# A nanobody against a bacterial transcriptional regulator

A phenylalanine on one of the target's helices sits amid this binding site, with aromatic neighbors close by and charged residues farther out. The target is a bacterial transcriptional regulator, possibly just one domain of it, and the binder is a 113-residue nanobody. All structures and binding effects here are computed, not measured.

Target sequence: MDATHRRFASECFNAAWDLLAKRDRTPEEVDEMIDLAHASRWHWTQTKECTPSNLAVGAWQLSRVYAVAGRQDDALHHGQVSLRLCRDNDLSAFHEGYAYEALARAASDPDRGRYLAIAHDLASRVEDEESREALLADLATV

Starting nanobody: DVQLQASGGGSVQAGGSLRLSCVASQNLFDLIFMGWYRQVPGSQRERVALIFFFGIYYAGSVEGRFTISRDNAKNSIYLQMNNLKPEDSAVYYCRAQDKTDYWGQGTQVTVSS

Predicted complex (target, then binder):
């Protein structure tokens, strides 16, 4: 049962990403994308060894799917959930940087600009070059 | 400790396709990222494609031609290489990272003109 929940959490996460990667989505694909991201997060909560990192990443994906769907308030909510998980659990600058990336992508100015500045500062603290460059590349699209 | 096994290399003519596979000895959700690098003798390893939870990143020279993917049930990532060019010839290495860097053995890709 636990291994099944862990498997579906990862499969739903990847399936949501497959839809996120599309250039054009039908309304049905948007609905499915949101469902999959929620299902992924729910399956993590059912695994005994779920980590704060698993939940923070799930919340990040929910923020992204809602932003893509044009649902700003939901995108902001889930970005804030991801950030709270990062701060409350002392997750890495890489994870926290992506929480601010999600918030910046969802927010309007002046909050957007403030979140971007914080995300760039966090990116400068990411020691791994590949991780730092990945975050910076995503920030450039905000 | 993560063990990585890369496979799927071979020889093809320009314009051809190959699919590389990398199997990890542990669950992919325990890793920060996985990816593919390549190296031509006498040169530095160069990034080809990386997969993070937060997204996928390609080198500019392969974007649109190569696709990285993962299958969590098989603890595997893949690199689908389409429209191969002679400059894609190299040894391809799989990499994974948690707190430590892990590298697989290389697999040779040779693209003849």
């Amino acid at each position: 049962m636990d291994a099944t929940h862990r498997r579906f959490a990862s499969e739903c996460f990847n399936a949501a990403w497959d839809l996120l990667a599309k250039r054009d989505r039908t309304p049905e694909e948007v609905d499915e994308m949101i469902d999959l991201a929620h299902a992924s997060r729910w399956h993590w909560t059912q695994t005994k060894e779920c980590t704060p990192s698993n939940l923070a990443v799930g919340a990040w994906q929910l923020s992204r799917v809602y932003a893509v769907a044009g649902r700003q308030d939901d995108a902001l909510h889930h970005g804030q959930v991801s950030l709270r998980l990062c701060r409350d659990n002392d997750l890495s600058a890489f994870h926290e940087g992506y929480a601010y990336e999600a918030l910046a992508r969802a927010a309007s100015d002046p909050d957007r600009g403030r979140y971007l500045a914080i995300a760039h500062d966090l990116a400068s603290r990411v020691e791994d070059e590949e991780s730092r460059e990945a975050l910076l590349a995503d920030l450039a699209t905000v | 400790d993560v063990q990585l096994q890369a496979s799927g290399g071979g020889s093809v003519q320009a314009g051809g396709s190959l699919r590389l596979s990398c199997v990890a000895s542990q669950n992919l959700f325990d890793l920060i990222f996985m990816g593919w690098y390549r190296q031509v003798p006498g040169s530095q390893r160069e990034r080809v494609a990386l997969i993070f939870f937060f997204g996928i990143y390609y080198a500019g020279s392969v974007e649109g031609r190569f696709t990285i993917s993962r299958d969590n049930a098989k603890n595997s990532i893949y690199l689908q290489m389409n429209n191969l060019k002679p400059e894609d010839s190299a040894v391809y290495y799989c990499r994974a990272q948690d707190k430590t860097d892990y590298w697989g053995q290389g697999t040779q890709v040779t693209v003849s003109s």

Numbering runs sequentially along each chain, with no antibody scheme. Initially, the binder's CDR2 loop lays Phe52, Phe53 and Phe54 across the surface around that phenylalanine, target Phe94. CDR1 reaches target Ser10 and Trp44, while framework and CDR3 residues meet target Asp128 and Glu130. Each round mutates the running best, beginning with this design.

## CDR2 and the aromatic patch

If the binder carried G55Y and Y57H, would it bind more strongly? No, it is predicted to bind far more weakly. In CDR2, Gly55 grazes target Trp17, while Tyr57 hydrogen-bonds to target Tyr98 and Asp138 and rests on Ala134. The variant has no reliable pose. A bulky ring replacing glycine may crowd the loop, but either mutation could be responsible.

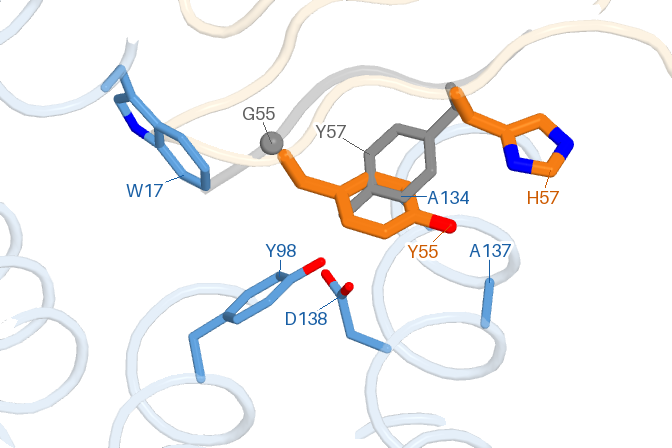
G55Y and Y57H laid onto the earlier pose near target Trp17, Tyr98 and Asp138, with old side chains gray, new ones orange and target residues blue. Throughout, dashed lines are the polar contacts of just the one model drawn; the text goes by what most predictions agree on, which may be fewer bonds.

Are F33L and F54H likely to harm binding? Yes, the prediction is worse. In CDR1, Leu33 only skims target Glu130, where phenylalanine packed. Binder His54 hydrogen-bonds to target Tyr98 and Asp138 but gives up Val57, and binder Tyr57 loses its own bonds to that pair. The new polar contacts may merely replace old ones while packing suffers.

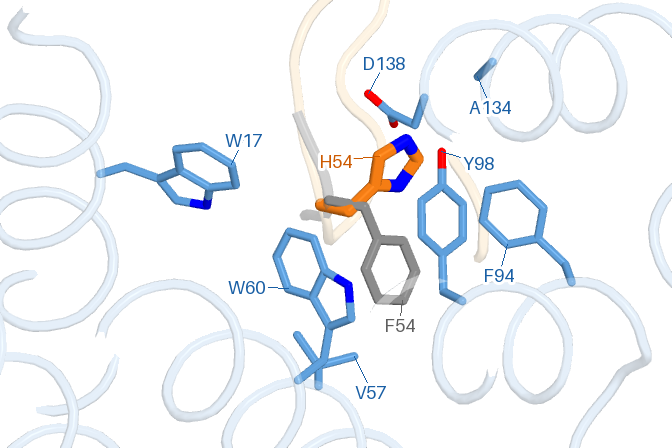
F54H among target Val57, Trp60, Phe94, Tyr98 and Asp138.

After F53M and Y57I, does the binder hold on more or less avidly? Apparently neither; predicted binding looks unchanged. Binder Met53 keeps the packing on target Phe13 and Val57 and the backbone hydrogen bond to Trp17. Binder Ile57 still rests on target Ala134 without tyrosine's hydrogen bonds, which suggests those bonds are dispensable.

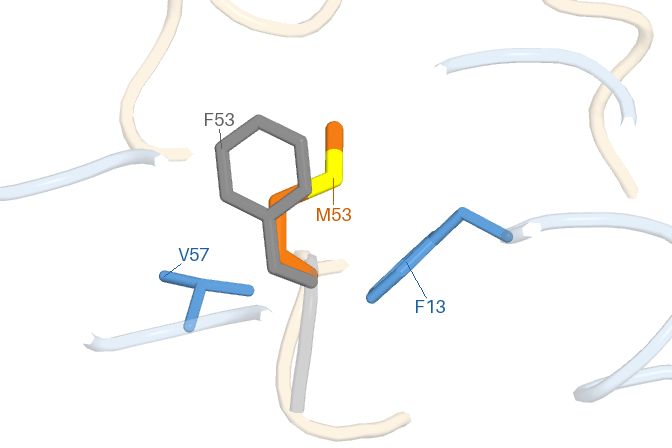
F53M beside target Phe13 and Val57.

Would a variant with F29P and Y57R bind better or worse than the running best? Better, according to the prediction, and both mutations are carried forward. In CDR1, Pro29 abandons phenylalanine's packing on target Ser10 and Trp44. Binder Arg57 keeps only the contact with target Ala134, and framework Asn72 gains a backbone hydrogen bond to target Arg6. Arginine may suit the acidic surroundings, but it forms no salt bridge here, and the contacts do not explain the gain.

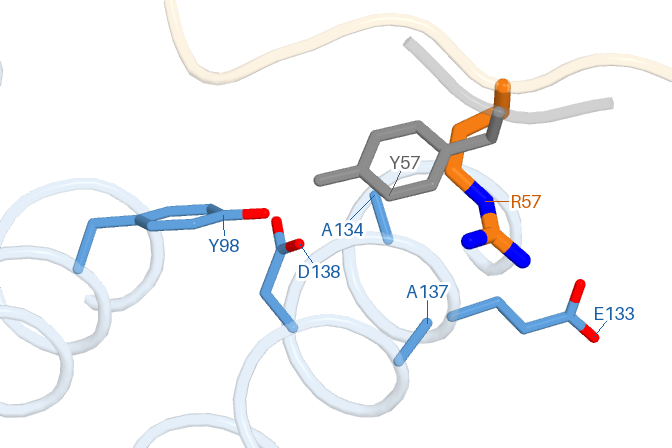
Y57R near target Tyr98, Glu133, Ala134 and Asp138.

In what direction, if any, would G55S and Q97L move binding? It is expected to stay put, so neither is kept. Binder Ser55 adds a hydrogen bond to target Asp138, and Leu97 in CDR3 packs against target Asp128, which glutamine only brushed. The bond from binder Asn72 to target Arg6 disappears, perhaps offsetting these additions.

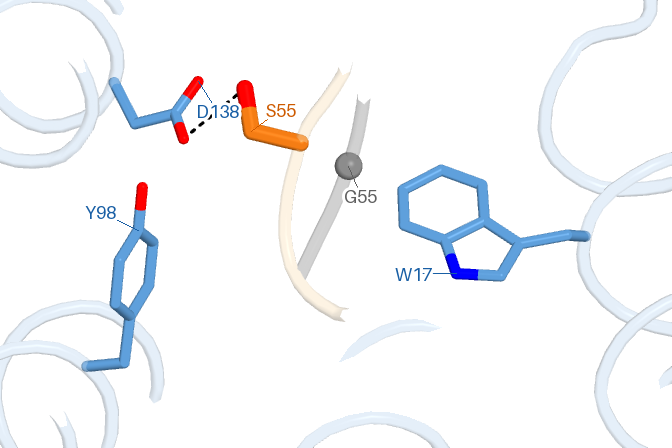
G55S near target Trp17, Tyr98 and Asp138.

## Around the target's Phe94 and Glu130

Would I32Y and F54Y strengthen binding? No, predicted binding stays about the same. In CDR1, Tyr32 extends isoleucine's contact with target Phe94 to Ser92 and Ser131. Binder Tyr54 retains the packing on target Val57, Trp60, Phe94 and Tyr98 and adds a hydrogen bond to His95. The pocket seems to accept a hydroxyl on the ring, though the extra contacts bring no evident benefit.

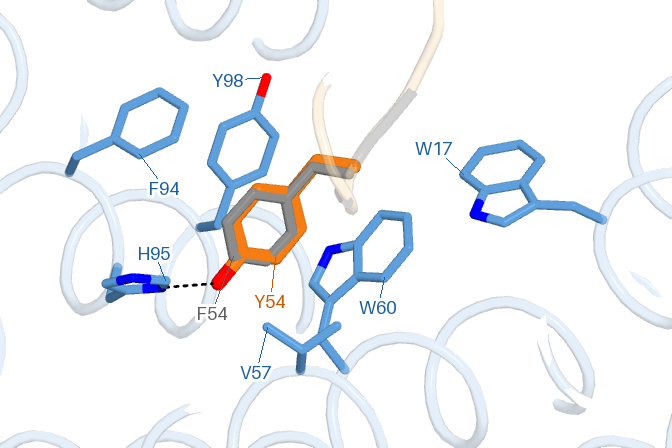
F54Y among target Val57, Trp60, Phe94, His95 and Tyr98.

Is the pairing of F33N and F53M likely to be harmful? Yes, the modelled loss is large. Binder Asn33 leaves target Glu130 and only grazes Ser131. The binder shifts, Met53 moves from target Phe13 and Trp17 toward Phe94 and His95, and binder Ile32 and Leu50 lose their packing. Since F53M was tolerated alongside Y57I, losing the ring at position 33 is the likelier cause.

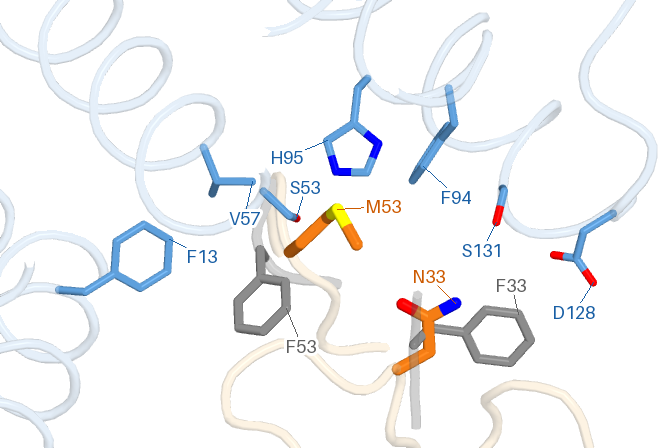
F33N and F53M with target Phe13, Val57, Phe94, His95 and Ser131.

With L50F and F53I, is binding more or less avid? Much less, the model suggests. In CDR2, Phe50 meets target Ala134, whereas leucine packed on Glu130. Binder Ile53 keeps target Val57 but trades Phe13 and Trp17 for Phe94 and His95. The pose shifts, and binder Ile32 leaves target Phe94. A larger ring or a branch near the backbone may fit poorly, and new salt bridges to target Glu130 and Asp138 do not compensate.

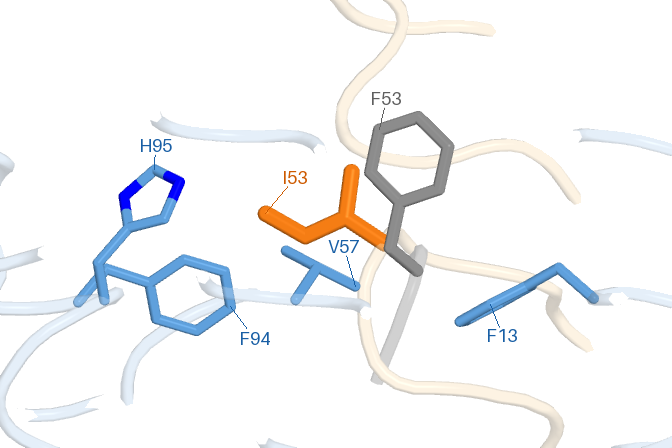
F53I near target Phe13, Val57, Phe94 and His95.

Is a variant with I32M and Q97I worth ordering over the running best? No, its predicted binding drops sharply. Binder Met32 still packs on target Phe94, and binder Ile97 brushes target Asp128 much as glutamine did, so the mutated positions explain little. Elsewhere, binder Leu50 loses target Glu130 and binder Phe52 loses target Ser131, hinting at disturbed packing.

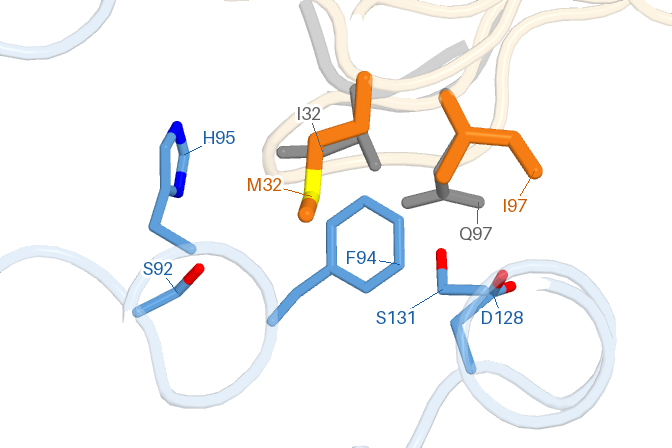
I32M and Q97I near target Phe94, Asp128 and Ser131.

## CDR1 and the pocket under CDR2

Which way, if any, would P29D and G55S move binding? Upward, by prediction, and both join the running best. Where proline made no lasting contact, binder Asp29 forms a salt bridge with target Arg6, hydrogen-bonds to Ser10 and packs on Trp44. Binder Asp30 also pairs with that arginine, and binder Ser55 again bonds to target Asp138. G55S brought no gain alongside Q97L, so the acid facing a positive charge is the more plausible source, though it is not tested alone.

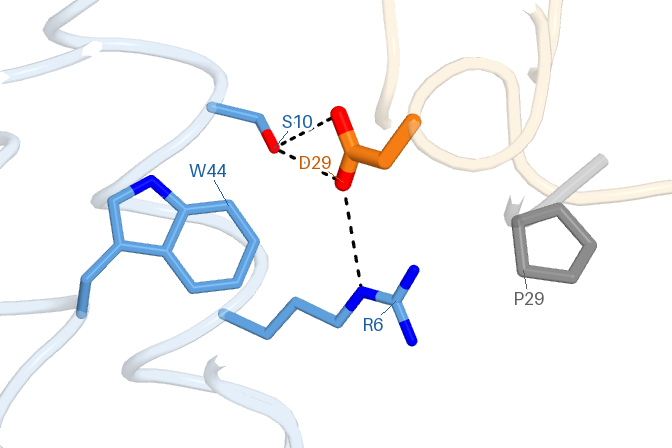
P29D with target Arg6, Ser10 and Trp44, the old binder laid onto the new pose.

If the binder carried D29M and F54T, would its grip tighten? No, it is predicted to weaken greatly. Binder Met29 packs on target Phe13 and Trp44 but cannot form the salt bridge to Arg6. Binder Thr54 keeps target Trp60 and Tyr98 while losing Val57, Phe94 and His95. Threonine is probably too small for this pocket, although the lost charge may also matter.

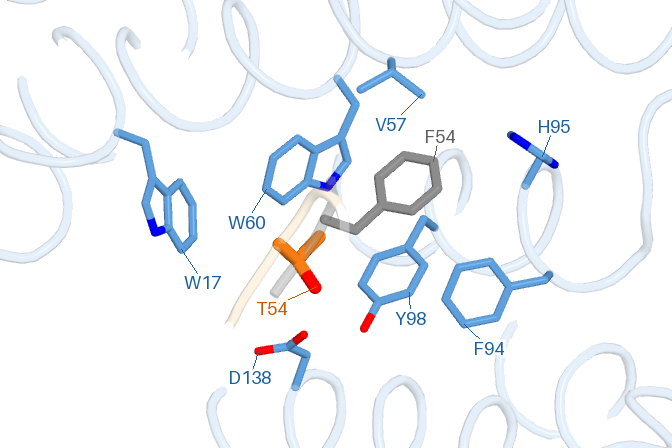
F54T among target Val57, Trp60, Phe94, His95 and Tyr98.

Would F52L and F54R be likely to hurt? Yes, severely, in the prediction. Binder Phe52 spans target Phe94, Glu130, Ser131 and Ala134, and binder Phe54 fills the neighboring pocket. With both rings gone, no dependable pose emerges. Leucine covers less surface, and burying arginine's charge is probably costly, but their effects cannot be separated.

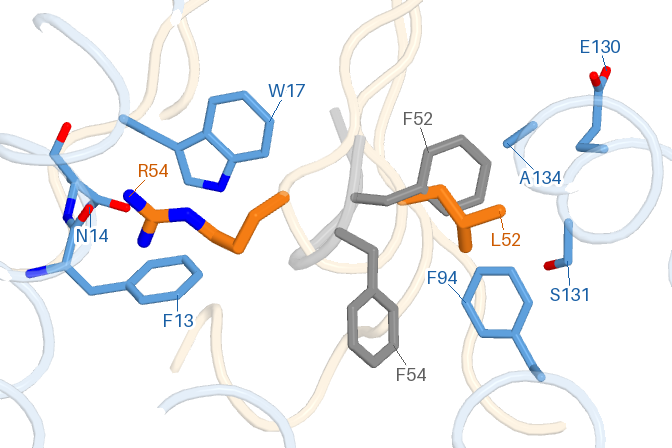
F52L and F54R laid onto the earlier pose near target Trp17, Phe94, Glu130 and Ala134.

After D30P and L50I, does the binder bind more or less avidly? Far less, it seems from the model. Binder Pro30 rests on target Val57 in place of aspartate's salt bridge to Arg6, and binder Ile50 scarcely reaches target Glu130. The pose shifts, pulling binder Asp29 off target Arg6, Ser10 and Trp44. Proline may distort CDR1, though this second replacement of Leu50 could contribute too.

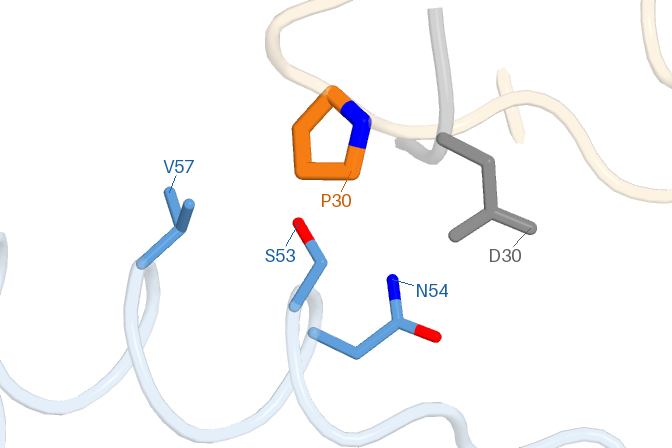
D30P near target Ser53, Asn54 and Val57, the old binder laid onto the new pose.

Does a variant with L28I and F53L bind better or worse than the running best? Better, as computed, and both mutations are kept. In CDR1, Ile28 grazes target Arg6, where leucine had no stable contact. Binder Leu53 keeps target Val57 and exchanges Phe13 and Trp17 for His95. Binder Asp30 leaves target Arg6 to hydrogen-bond with Thr51 and Asn54. The loops may settle more comfortably, but neither mutation can be credited alone.

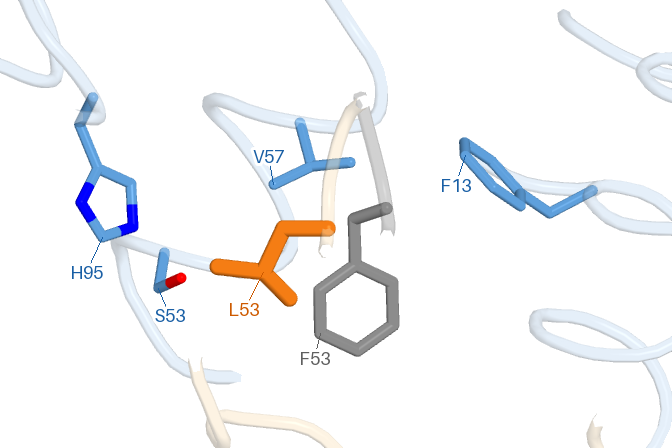
F53L near target Phe13, Ser53, Val57 and His95.

## The positions flanking the pocket

In what direction, if any, would I32Y and I56V move binding? Downward, the prediction says. Binder Tyr32 only skims target Phe94, where isoleucine packed, and the smaller Val56 in CDR2 still rests on target Trp17. Binder Asp29 also loses target Trp44. Tyr32 was tolerated earlier alongside F54Y, so its fit may depend on its neighbors, or the valine may be responsible.

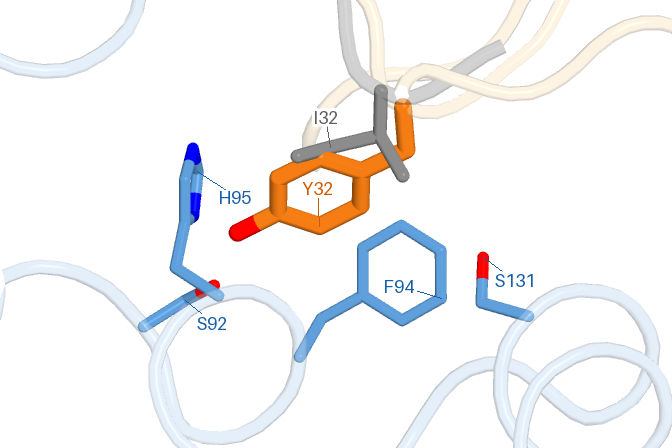
I32Y near target Ser92, Phe94, His95 and Ser131.

Would binding get stronger with F52E and R57E? No, it is expected to weaken drastically. The variant has no trustworthy pose. It loses the binder's Phe52 ring against target Phe94 and its Arg57 against target Ala134. Both glutamates would lie near target Glu130, Glu133 or Asp138, so charge repulsion probably compounds the lost packing.

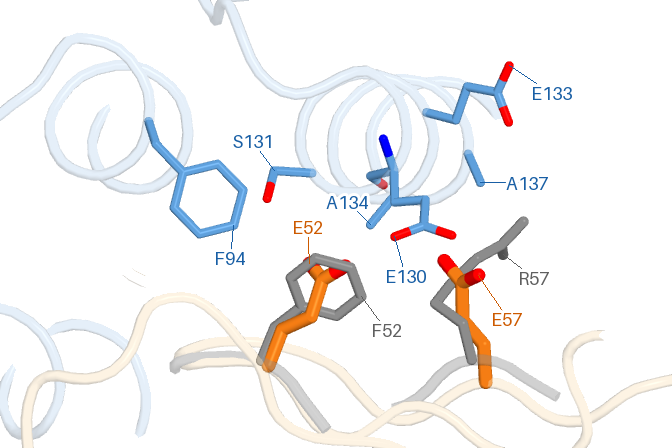
F52E and R57E near target Phe94, Glu130, Glu133 and Ala134.

## The whole interface

The best design overall carries L28I, F29D, F53L, G55S and Y57R relative to the start. It is predicted to bind far better than the starting nanobody, and its modelled interface is confident.

Final sequence: DVQLQASGGGSVQAGGSLRLSCVASQNIDDLIFMGWYRQVPGSQRERVALIFLFSIRYAGSVEGRFTISRDNAKNSIYLQMNNLKPEDSAVYYCRAQDKTDYWGQGTQVTVSS

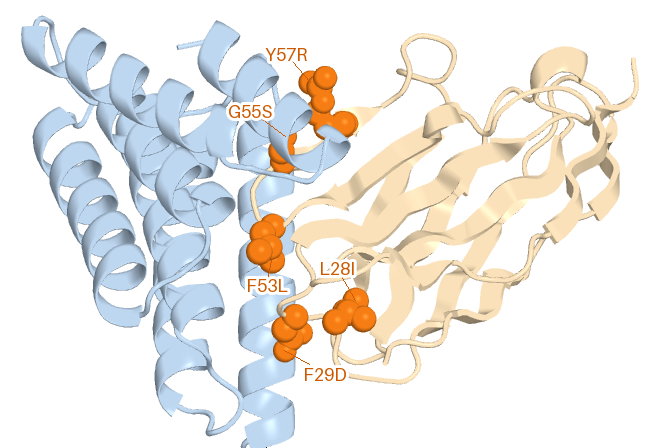
The final complex, with the target pale blue, the binder pale orange and side chains that differ from the start as orange spheres.

The predictions favor an aromatic core: binder Phe52 across target Phe94 and Ala134, and phenylalanine or tyrosine at binder position 54 against target Val57, Trp60 and Tyr98. Position 53 takes several hydrophobic side chains, with leucine in the best design. Binder Ile32 is best kept on target Phe94, and binder Phe33 and Leu50 on target Glu130, which also bonds to framework Tyr37 and Arg47.

At the edges, they favor complementary polar groups: binder Asp29 facing target Arg6, binder Asp30 by target Thr51 and Asn54, a small Ser55 by target Asp138, and Arg57 over the acidic stretch around target Ala134. In CDR3, Arg95 and Gln97 meet target Asp128.

With the caution that every mutation was tested in a pair, the predictions argue against small or charged replacements for the core rings, bulk at binder position 55, proline at 30, and acids facing the target's acidic patch. Extra hydrogen bonds or salt bridges tend not to improve predicted binding when the central packing loosens.